Student: The target is ribosomal protein uL24 from Lacticaseibacillus casei: MKFKTGDKVRVMRGKDAGKEGQITKVLKDADKVVVEGINMIKKHQKPNNANPQGGIIDKEAPIHVSNVMLLDPDTNKPTRIGSEVKDGNKVRIAKKSGTAIDK

The starting binder is a nanobody: QVQLQESGGGLVQPGGSLRLSCAASGSISSINAIGWYRQVPGKERELVATIFNDGYTDFADSARGRFTISRGNAKNTVYLQMNNLKPEDTAVYYCWSVLRSPPYEETWGQGTQVTVSS

In silico complex, binder last:
Amino acid sequence: MKFKTGDKVRVMRGKDAGKEGQITKVLKDADKVVVEGINMIKKHQKPNNANPQGGIIDKEAPIHVSNVMLLDPDTNKPTRIGSEVKDGNKVRIAKKSGTAIDK
Amino acid sequence: QVQLQESGGGLVQPGGSLRLSCAASGSISSINAIGWYRQVPGKERELVATIFNDGYTDFADSARGRFTISRGNAKNTVYLQMNNLKPEDTAVYYCWSVLRSPPYEETWGQGTQVTVSS
């Protein structure tokens, strides 16, 4: 999984195409990410400790990583993710600009 | 307010080509993406091709390699070039746009029929 929490992404296809947001959760086993404000669904939540009454809530559902691209931190345009060795450590870079993604 | 006007649909034999046009007017500087959906009766609309304000393009797998999307010189017109058309490409094609900022208002054209029949 080359995406990390906090990455800014654009949805490239599907019902949310053209929307942008930050990744809030990475689901490595499913190759999915949760992106703030994107793929909103209504979910019937059963009563629990945090919400004893239950009810219908709005929730970001996971989206498959094939549907998003990372936005370059410098240009704010979609980029593929590469890697470079810097001072003996592997860092993610935006392939188009060469900009480091990891801070 | 964005308005979209499609043209270019029609009847074509398998293997043929069509070029769809979408003219955008109104608040077009606010648009993040313009693209094309298609809909076969009884099915959900499918996003086929998109061109973003920054020039990036994307395609559904069913269209990749056969369709291209481009913007005209005046940037307010978007073209969908459809080559090597197949009967399964038969659908109503809708031009679609989405604004760059929340709530990401969408605009739809009226639709143009594309029929591929042998």

Where do they meet?

Tutor: The site centres on target residues Arg10 to Lys19, with Met69 and Pro78 alongside, and mixes positive charges with nonpolar surface. Numbering is sequential along each chain and follows no antibody scheme. All structures and binding effects here are computed predictions, with no laboratory measurement behind them.

Student: The first step puts leucine in place of Phe52 and threonine in place of Asp58, in the binder's CDR2 loop. What happens?

Tutor: Phe52 rests against target Arg10, Met12 and Gly18, while Asp58 forms a salt bridge with target Arg13. Predicted binding is reduced. No reliable pose emerges, and either loss could be responsible.

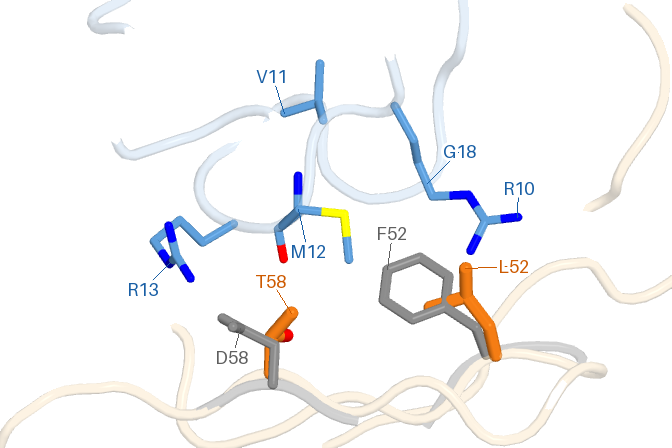
Leucine in place of Phe52 and threonine in place of Asp58 near target Met12 and Arg13, with old side chains gray, new ones orange and target residues blue. These views use one predicted model apiece and draw its polar contacts as dashes; the text counts only contacts that most of the models share.

Student: What about phenylalanine in place of Val98 and arginine in place of Tyr104, in CDR3?

Tutor: Val98 touches target Gly18; Tyr104 lies against target Lys19 and hydrogen-bonds to the backbone of target Glu20. The variant is predicted to bind more weakly. Its placement is uncertain, but extra bulk or positive charge may suit this basic patch poorly.

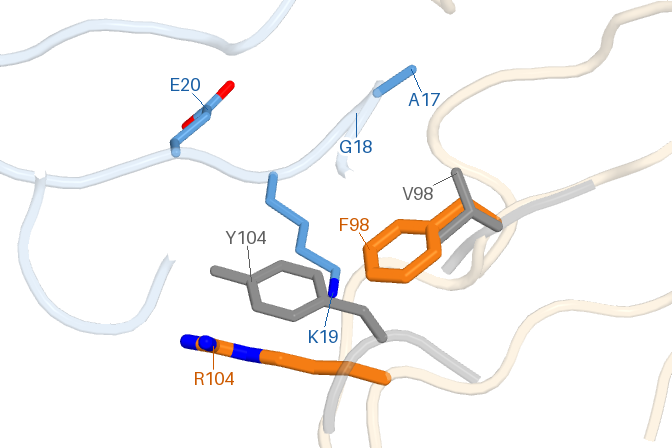
Phenylalanine in place of Val98 and arginine in place of Tyr104, near target Gly18 and Lys19.

Student: And histidine in place of Tyr56, with arginine in place of Asp58?

Tutor: Tyr56, in CDR2, covers target Met12, Met69 and Pro78, and Asp58 pairs with target Arg13. Predicted binding is reduced, with no dependable pose. Repulsion between the arginines is plausible, though histidine may also contribute.

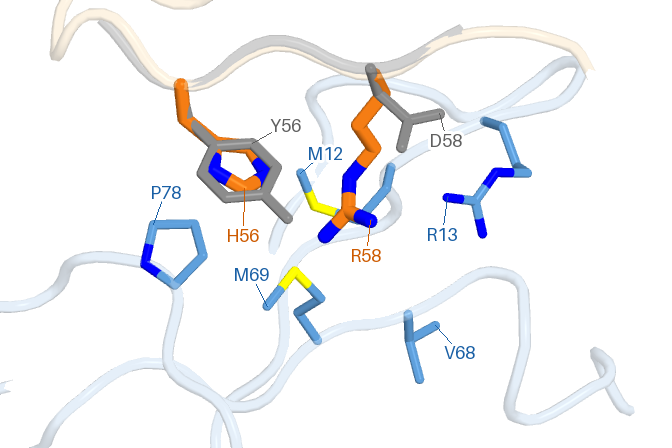
Histidine in place of Tyr56 and arginine in place of Asp58, near target Met12 and Arg13.

Student: Suppose we have tyrosine in place of Phe52 and leucine in place of Trp96?

Tutor: Phe52 sits on target Arg10, Met12 and Gly18, and Trp96 in CDR3 meets target Ala17. Weaker binding is predicted. Without a trustworthy pose, the contacts cannot say whether the added hydroxyl or the lost indole matters.

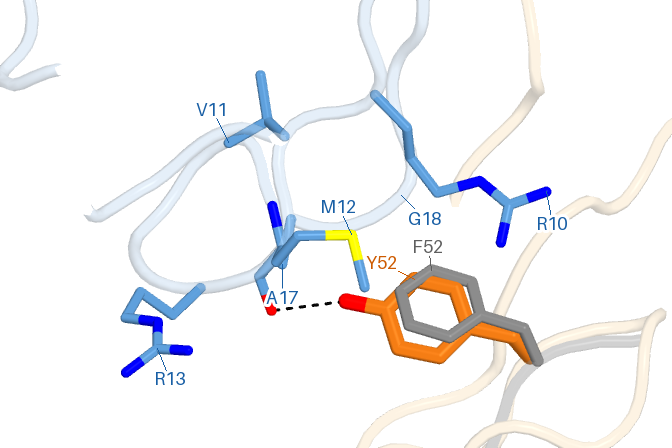
Tyrosine in place of Phe52, near target Arg10, Met12 and Gly18.

Student: How about glutamate in place of Phe52 and isoleucine in place of Tyr56?

Tutor: Both original rings touch target Met12. Predicted binding is reduced, so the starting design remains the current lead. The pose is unresolved, but a charged group and a smaller branched chain probably cover methionine less well.

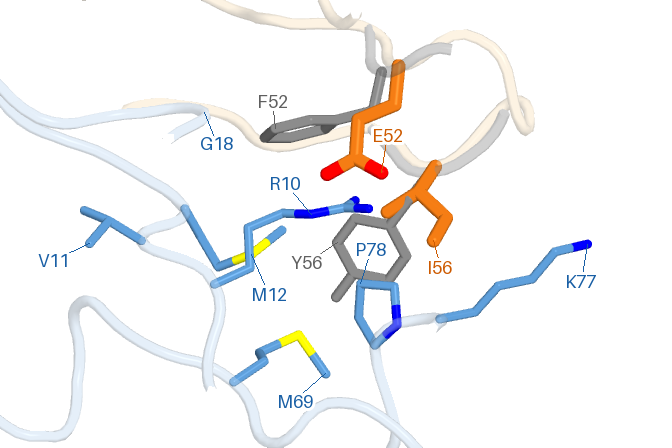
Glutamate in place of Phe52 and isoleucine in place of Tyr56, near target Met12 and Pro78.

Student: What does alanine in place of Val98 do?

Tutor: Val98 contacts target Gly18. Predicted binding is greatly improved, and this becomes the current lead. The binder shifts: Ala98 and Ala33 settle against target Ala17, and Asn32 moves its hydrogen bond from the backbone of target Gly18 to that of Ala17. Tyr56 leaves target Met69, and Asp58 loses its salt bridge. The smaller side chain seems to permit a closer fit that outweighs those losses.

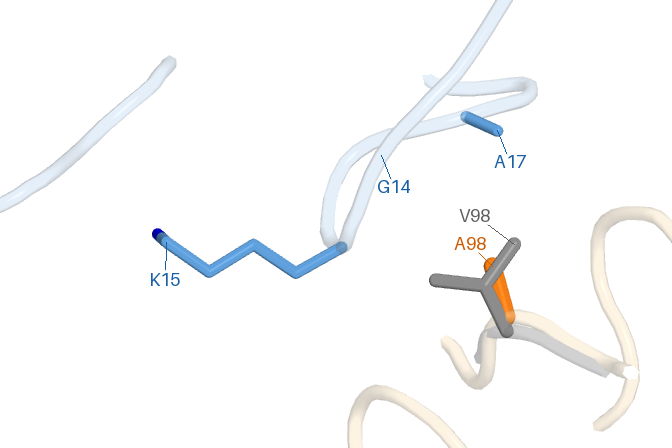
Alanine in place of Val98, near target Gly14, Lys15 and Ala17.

Student: Keeping Ala98, what follows from serine in place of Asp58?

Tutor: Asp58 now leans on target Met12. The variant is predicted to bind much more weakly and has no convincing pose. Serine may be too small to preserve that contact, and it removes a negative charge near a basic surface.

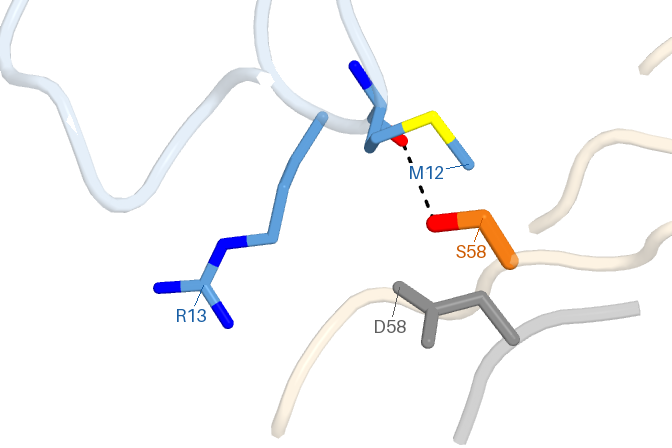
Serine in place of Asp58, near target Met12 and Arg13.

Student: And leucine in place of Phe52, this time alone?

Tutor: In the current lead, Phe52 spans target Arg10, Met12, Ala17 and Gly18. Predicted binding is sharply reduced, and the binder cannot be placed reliably. Leucine is also hydrophobic, so the ring's broad, flat shape probably matters.

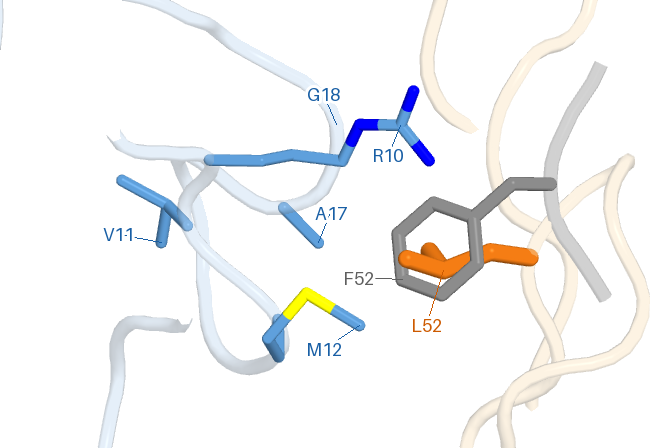
Leucine in place of Phe52, near target Arg10, Met12 and Ala17.

Student: The next step combines tyrosine in place of Phe52, glutamine in place of Asp54 and valine in place of Tyr56. How does it fare?

Tutor: Phe52 covers that same patch, Asp54 forms salt bridges with target Arg10 and Lys77, and Tyr56 touches target Met12 and Pro78. Much weaker binding is predicted, with no settled pose. Charge pairing and packing may both suffer, but their effects cannot be separated.

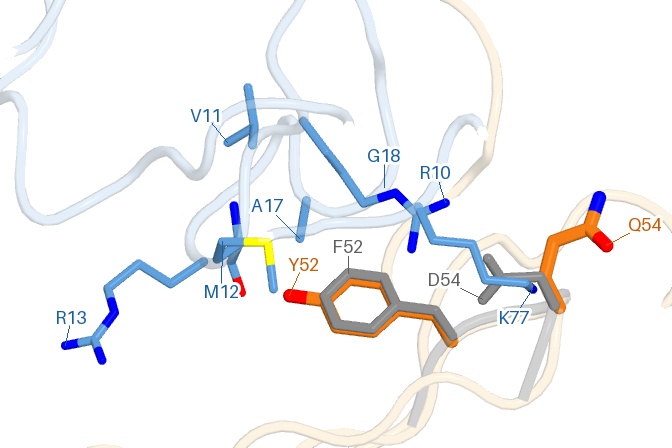
Tyrosine in place of Phe52 and glutamine in place of Asp54, near target Arg10 and Lys77.

Student: In CDR3, what about tryptophan in place of Glu105 and histidine in place of Glu106?

Tutor: Glu105 has no consistent partner, while Glu106 lies against target Gly14 and Lys15. Predicted binding is greatly reduced. Trp105 finds no partner either, His106 only grazes target Lys15, and binder Ala33 loses target Ala17. Removing negative charge near the lysine is a possible cause.

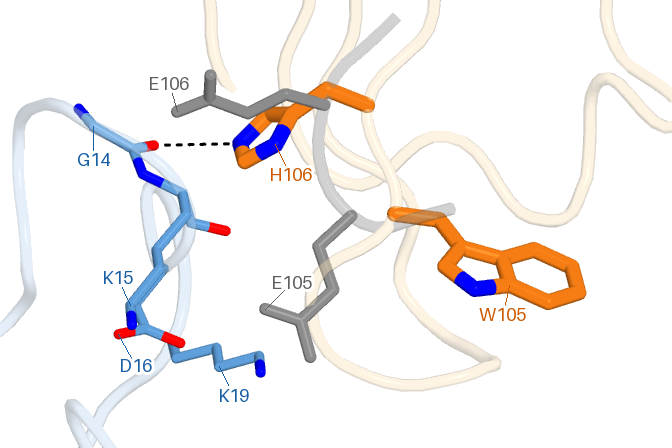
Tryptophan in place of Glu105 and histidine in place of Glu106, near target Gly14 and Lys15.

Student: And methionine in place of Tyr56?

Tutor: Tyr56 rests on target Met12 and Pro78. This variant is predicted to bind more weakly. Met56 keeps only the proline contact, and binder Ala98 loses target Ala17. A rigid ring may bridge this surface better than a flexible chain.

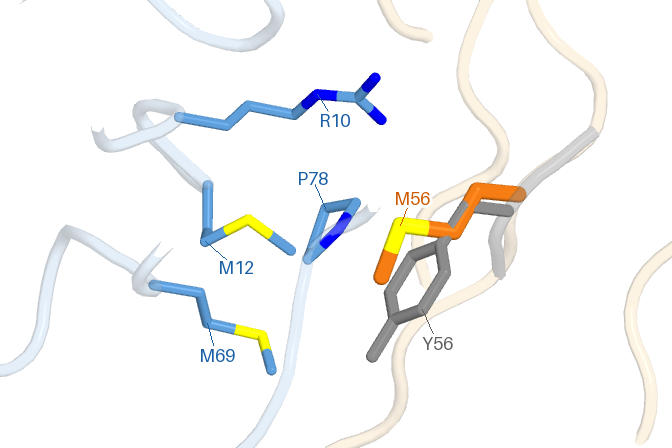
Methionine in place of Tyr56, near target Met12 and Pro78.

Student: What happens in CDR1 with isoleucine in place of Asn32?

Tutor: Asn32 hydrogen-bonds to the backbone of target Ala17 and touches target Gly18. Predicted binding is reduced. Ile32 retains only the glycine contact, while binder Ala33 and Glu106 lose target Ala17 and Gly14, respectively. Isoleucine apparently gives up the hydrogen bond without adding packing in return.

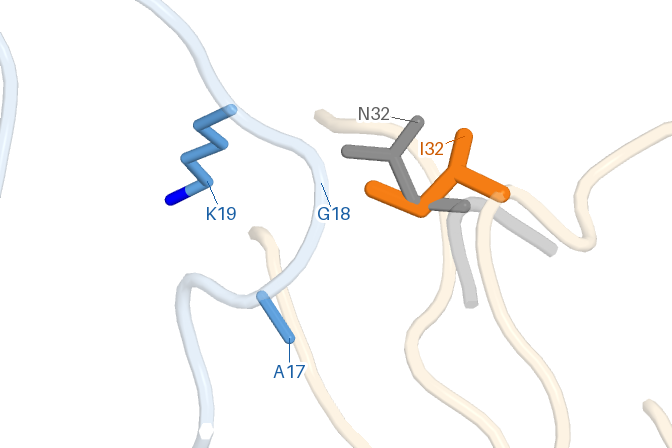
Isoleucine in place of Asn32, near target Ala17 and Gly18.

Student: Then phenylalanine in place of Tyr56, together with tyrosine in place of Asp58?

Tutor: Both old residues touch target Met12, and Tyr56 also reaches target Pro78. Predicted binding is improved, and both substitutions join the current lead. Phe56 keeps those contacts without a hydroxyl. Tyr58 lies over target Met12 and Met69 and hydrogen-bonds to target Arg13, while framework Tyr37 gains a hydrogen bond to the backbone of target Gly14. Fuller coverage of the methionines probably helps, though neither substitution is tested alone.

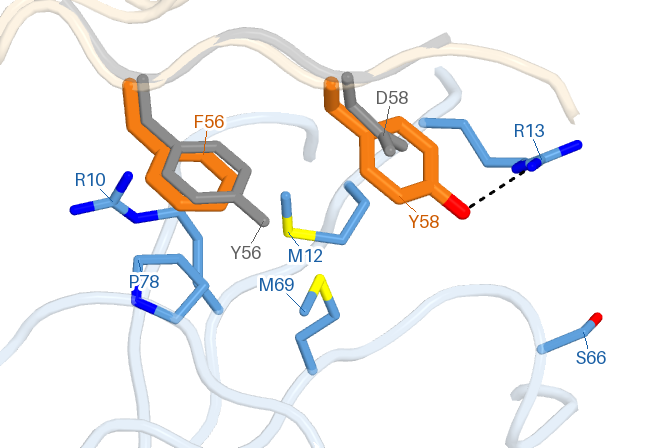
Phenylalanine in place of Tyr56 and tyrosine in place of Asp58, near target Met12, Arg13 and Met69.

Student: From there, what about histidine in place of both Trp96 and Tyr104?

Tutor: Trp96 touches target Ala17, and Tyr104 now has no stable contact. Predicted binding is essentially unchanged, so the current lead stays. In a shifted pose, His96 brushes target Lys15, while His104 meets target Lys19, Gly37 and Ile38 and hydrogen-bonds to the target backbone at Glu20 and Gly37. Binder Asn32 changes partners, and binder Ala33 and Tyr37 lose contacts. The gains and losses seem to cancel.

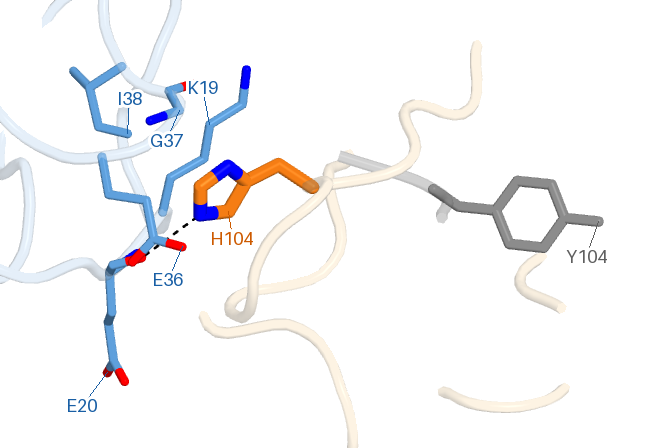
Histidine in place of Tyr104, near target Lys19, Glu20, Gly37 and Ile38.

Student: What of leucine in place of Asn32, histidine in place of Trp96 and aspartate in place of Glu106?

Tutor: Asn32 contacts target Ala17 and Gly18, Trp96 meets target Ala17, and Glu106 touches target Gly14 and Lys15. The combination is predicted to bind more tightly and becomes the current lead. Leu32 lies along target Gly18 and Lys19, His96 skims target Gly14 and Lys15, and Asp106 stays against that lysine. Binder Thr50 gains a hydrogen bond to the backbone of target Met12. Leucine reaches a lysine that isoleucine does not, which may offset asparagine's lost hydrogen bond, but no single substitution can take the credit.

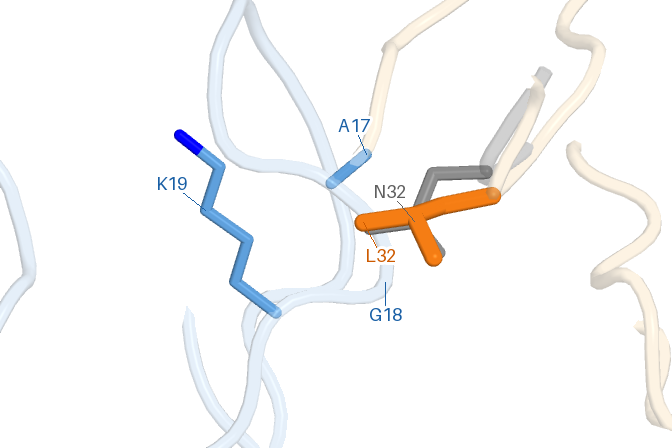
Leucine in place of Asn32, near target Gly18 and Lys19.

Student: And aspartate in place of Leu32, with leucine in place of Tyr58?

Tutor: Leu32 contacts target Gly18 and Lys19; Tyr58 engages target Met12, Met69 and Arg13. Predicted binding is greatly reduced, leaving no credible pose. Lost packing at either position, or the missing tyrosine hydrogen bond, could explain it.

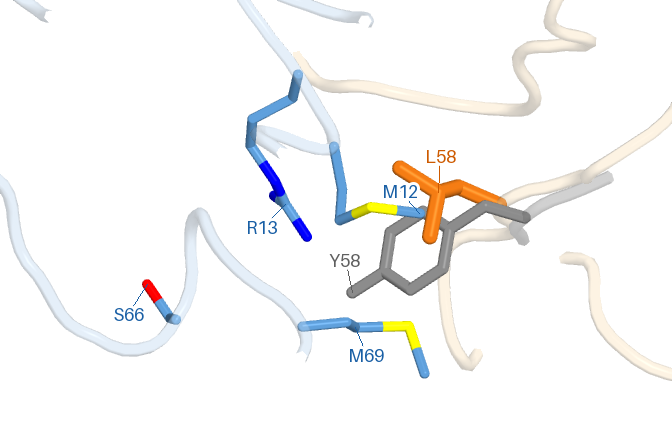
Leucine in place of Tyr58, near target Met12, Arg13 and Met69.

Student: What about lysine in place of Tyr58?

Tutor: Tyr58 covers the two target methionines and hydrogen-bonds to target Arg13. The variant is predicted to bind far more weakly. Its pose is uncertain, but lysine removes the ring and probably brings a repelling charge toward that arginine.

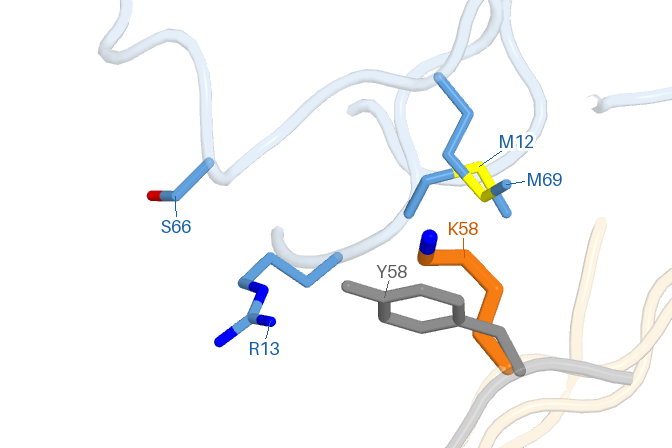
Lysine in place of Tyr58, near target Met12, Arg13 and Met69.

Student: Which design comes out best overall?

Tutor: The one carrying Leu32, Phe56, Tyr58, His96, Ala98 and Asp106. It is predicted to bind much more tightly than the start, with moderate confidence in its modelled interface.

Its sequence is: QVQLQESGGGLVQPGGSLRLSCAASGSISSILAIGWYRQVPGKERELVATIFNDGFTYFADSARGRFTISRGNAKNTVYLQMNNLKPEDTAVYYCHSALRSPPYEDTWGQGTQVTVSS

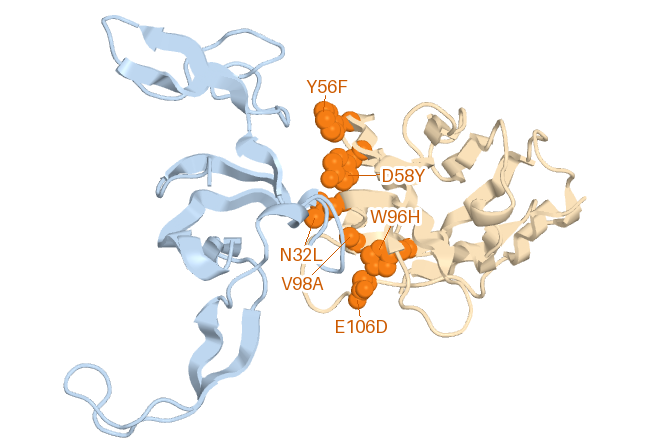
The final complex, with the target pale blue, the binder pale orange and side chains that differ from the start as orange spheres.

Student: So what does this target want from a binder?

Tutor: The predictions favor an aromatic CDR2 gathered around target Met12. Phe52 extends toward target Arg10, Ala17 and Gly18, Phe56 toward target Pro78, and Tyr58 toward target Met69 and Arg13. They also favor a small residue at binder position 98 against target Ala17, the clearest gain from a single substitution.

Around that core, the preferred design has acidic Asp54 and Asp106 facing target Arg10 and Lys15, nonpolar Leu32 along target Gly18 and Lys19, and hydrogen bonds from Tyr37 and Thr50 to the target backbone. On the binder, the predictions argue against replacing Phe52, losing the ring at 56, adding bulk at 98, removing both acids at 105 and 106, or putting serine or a positive charge at 58.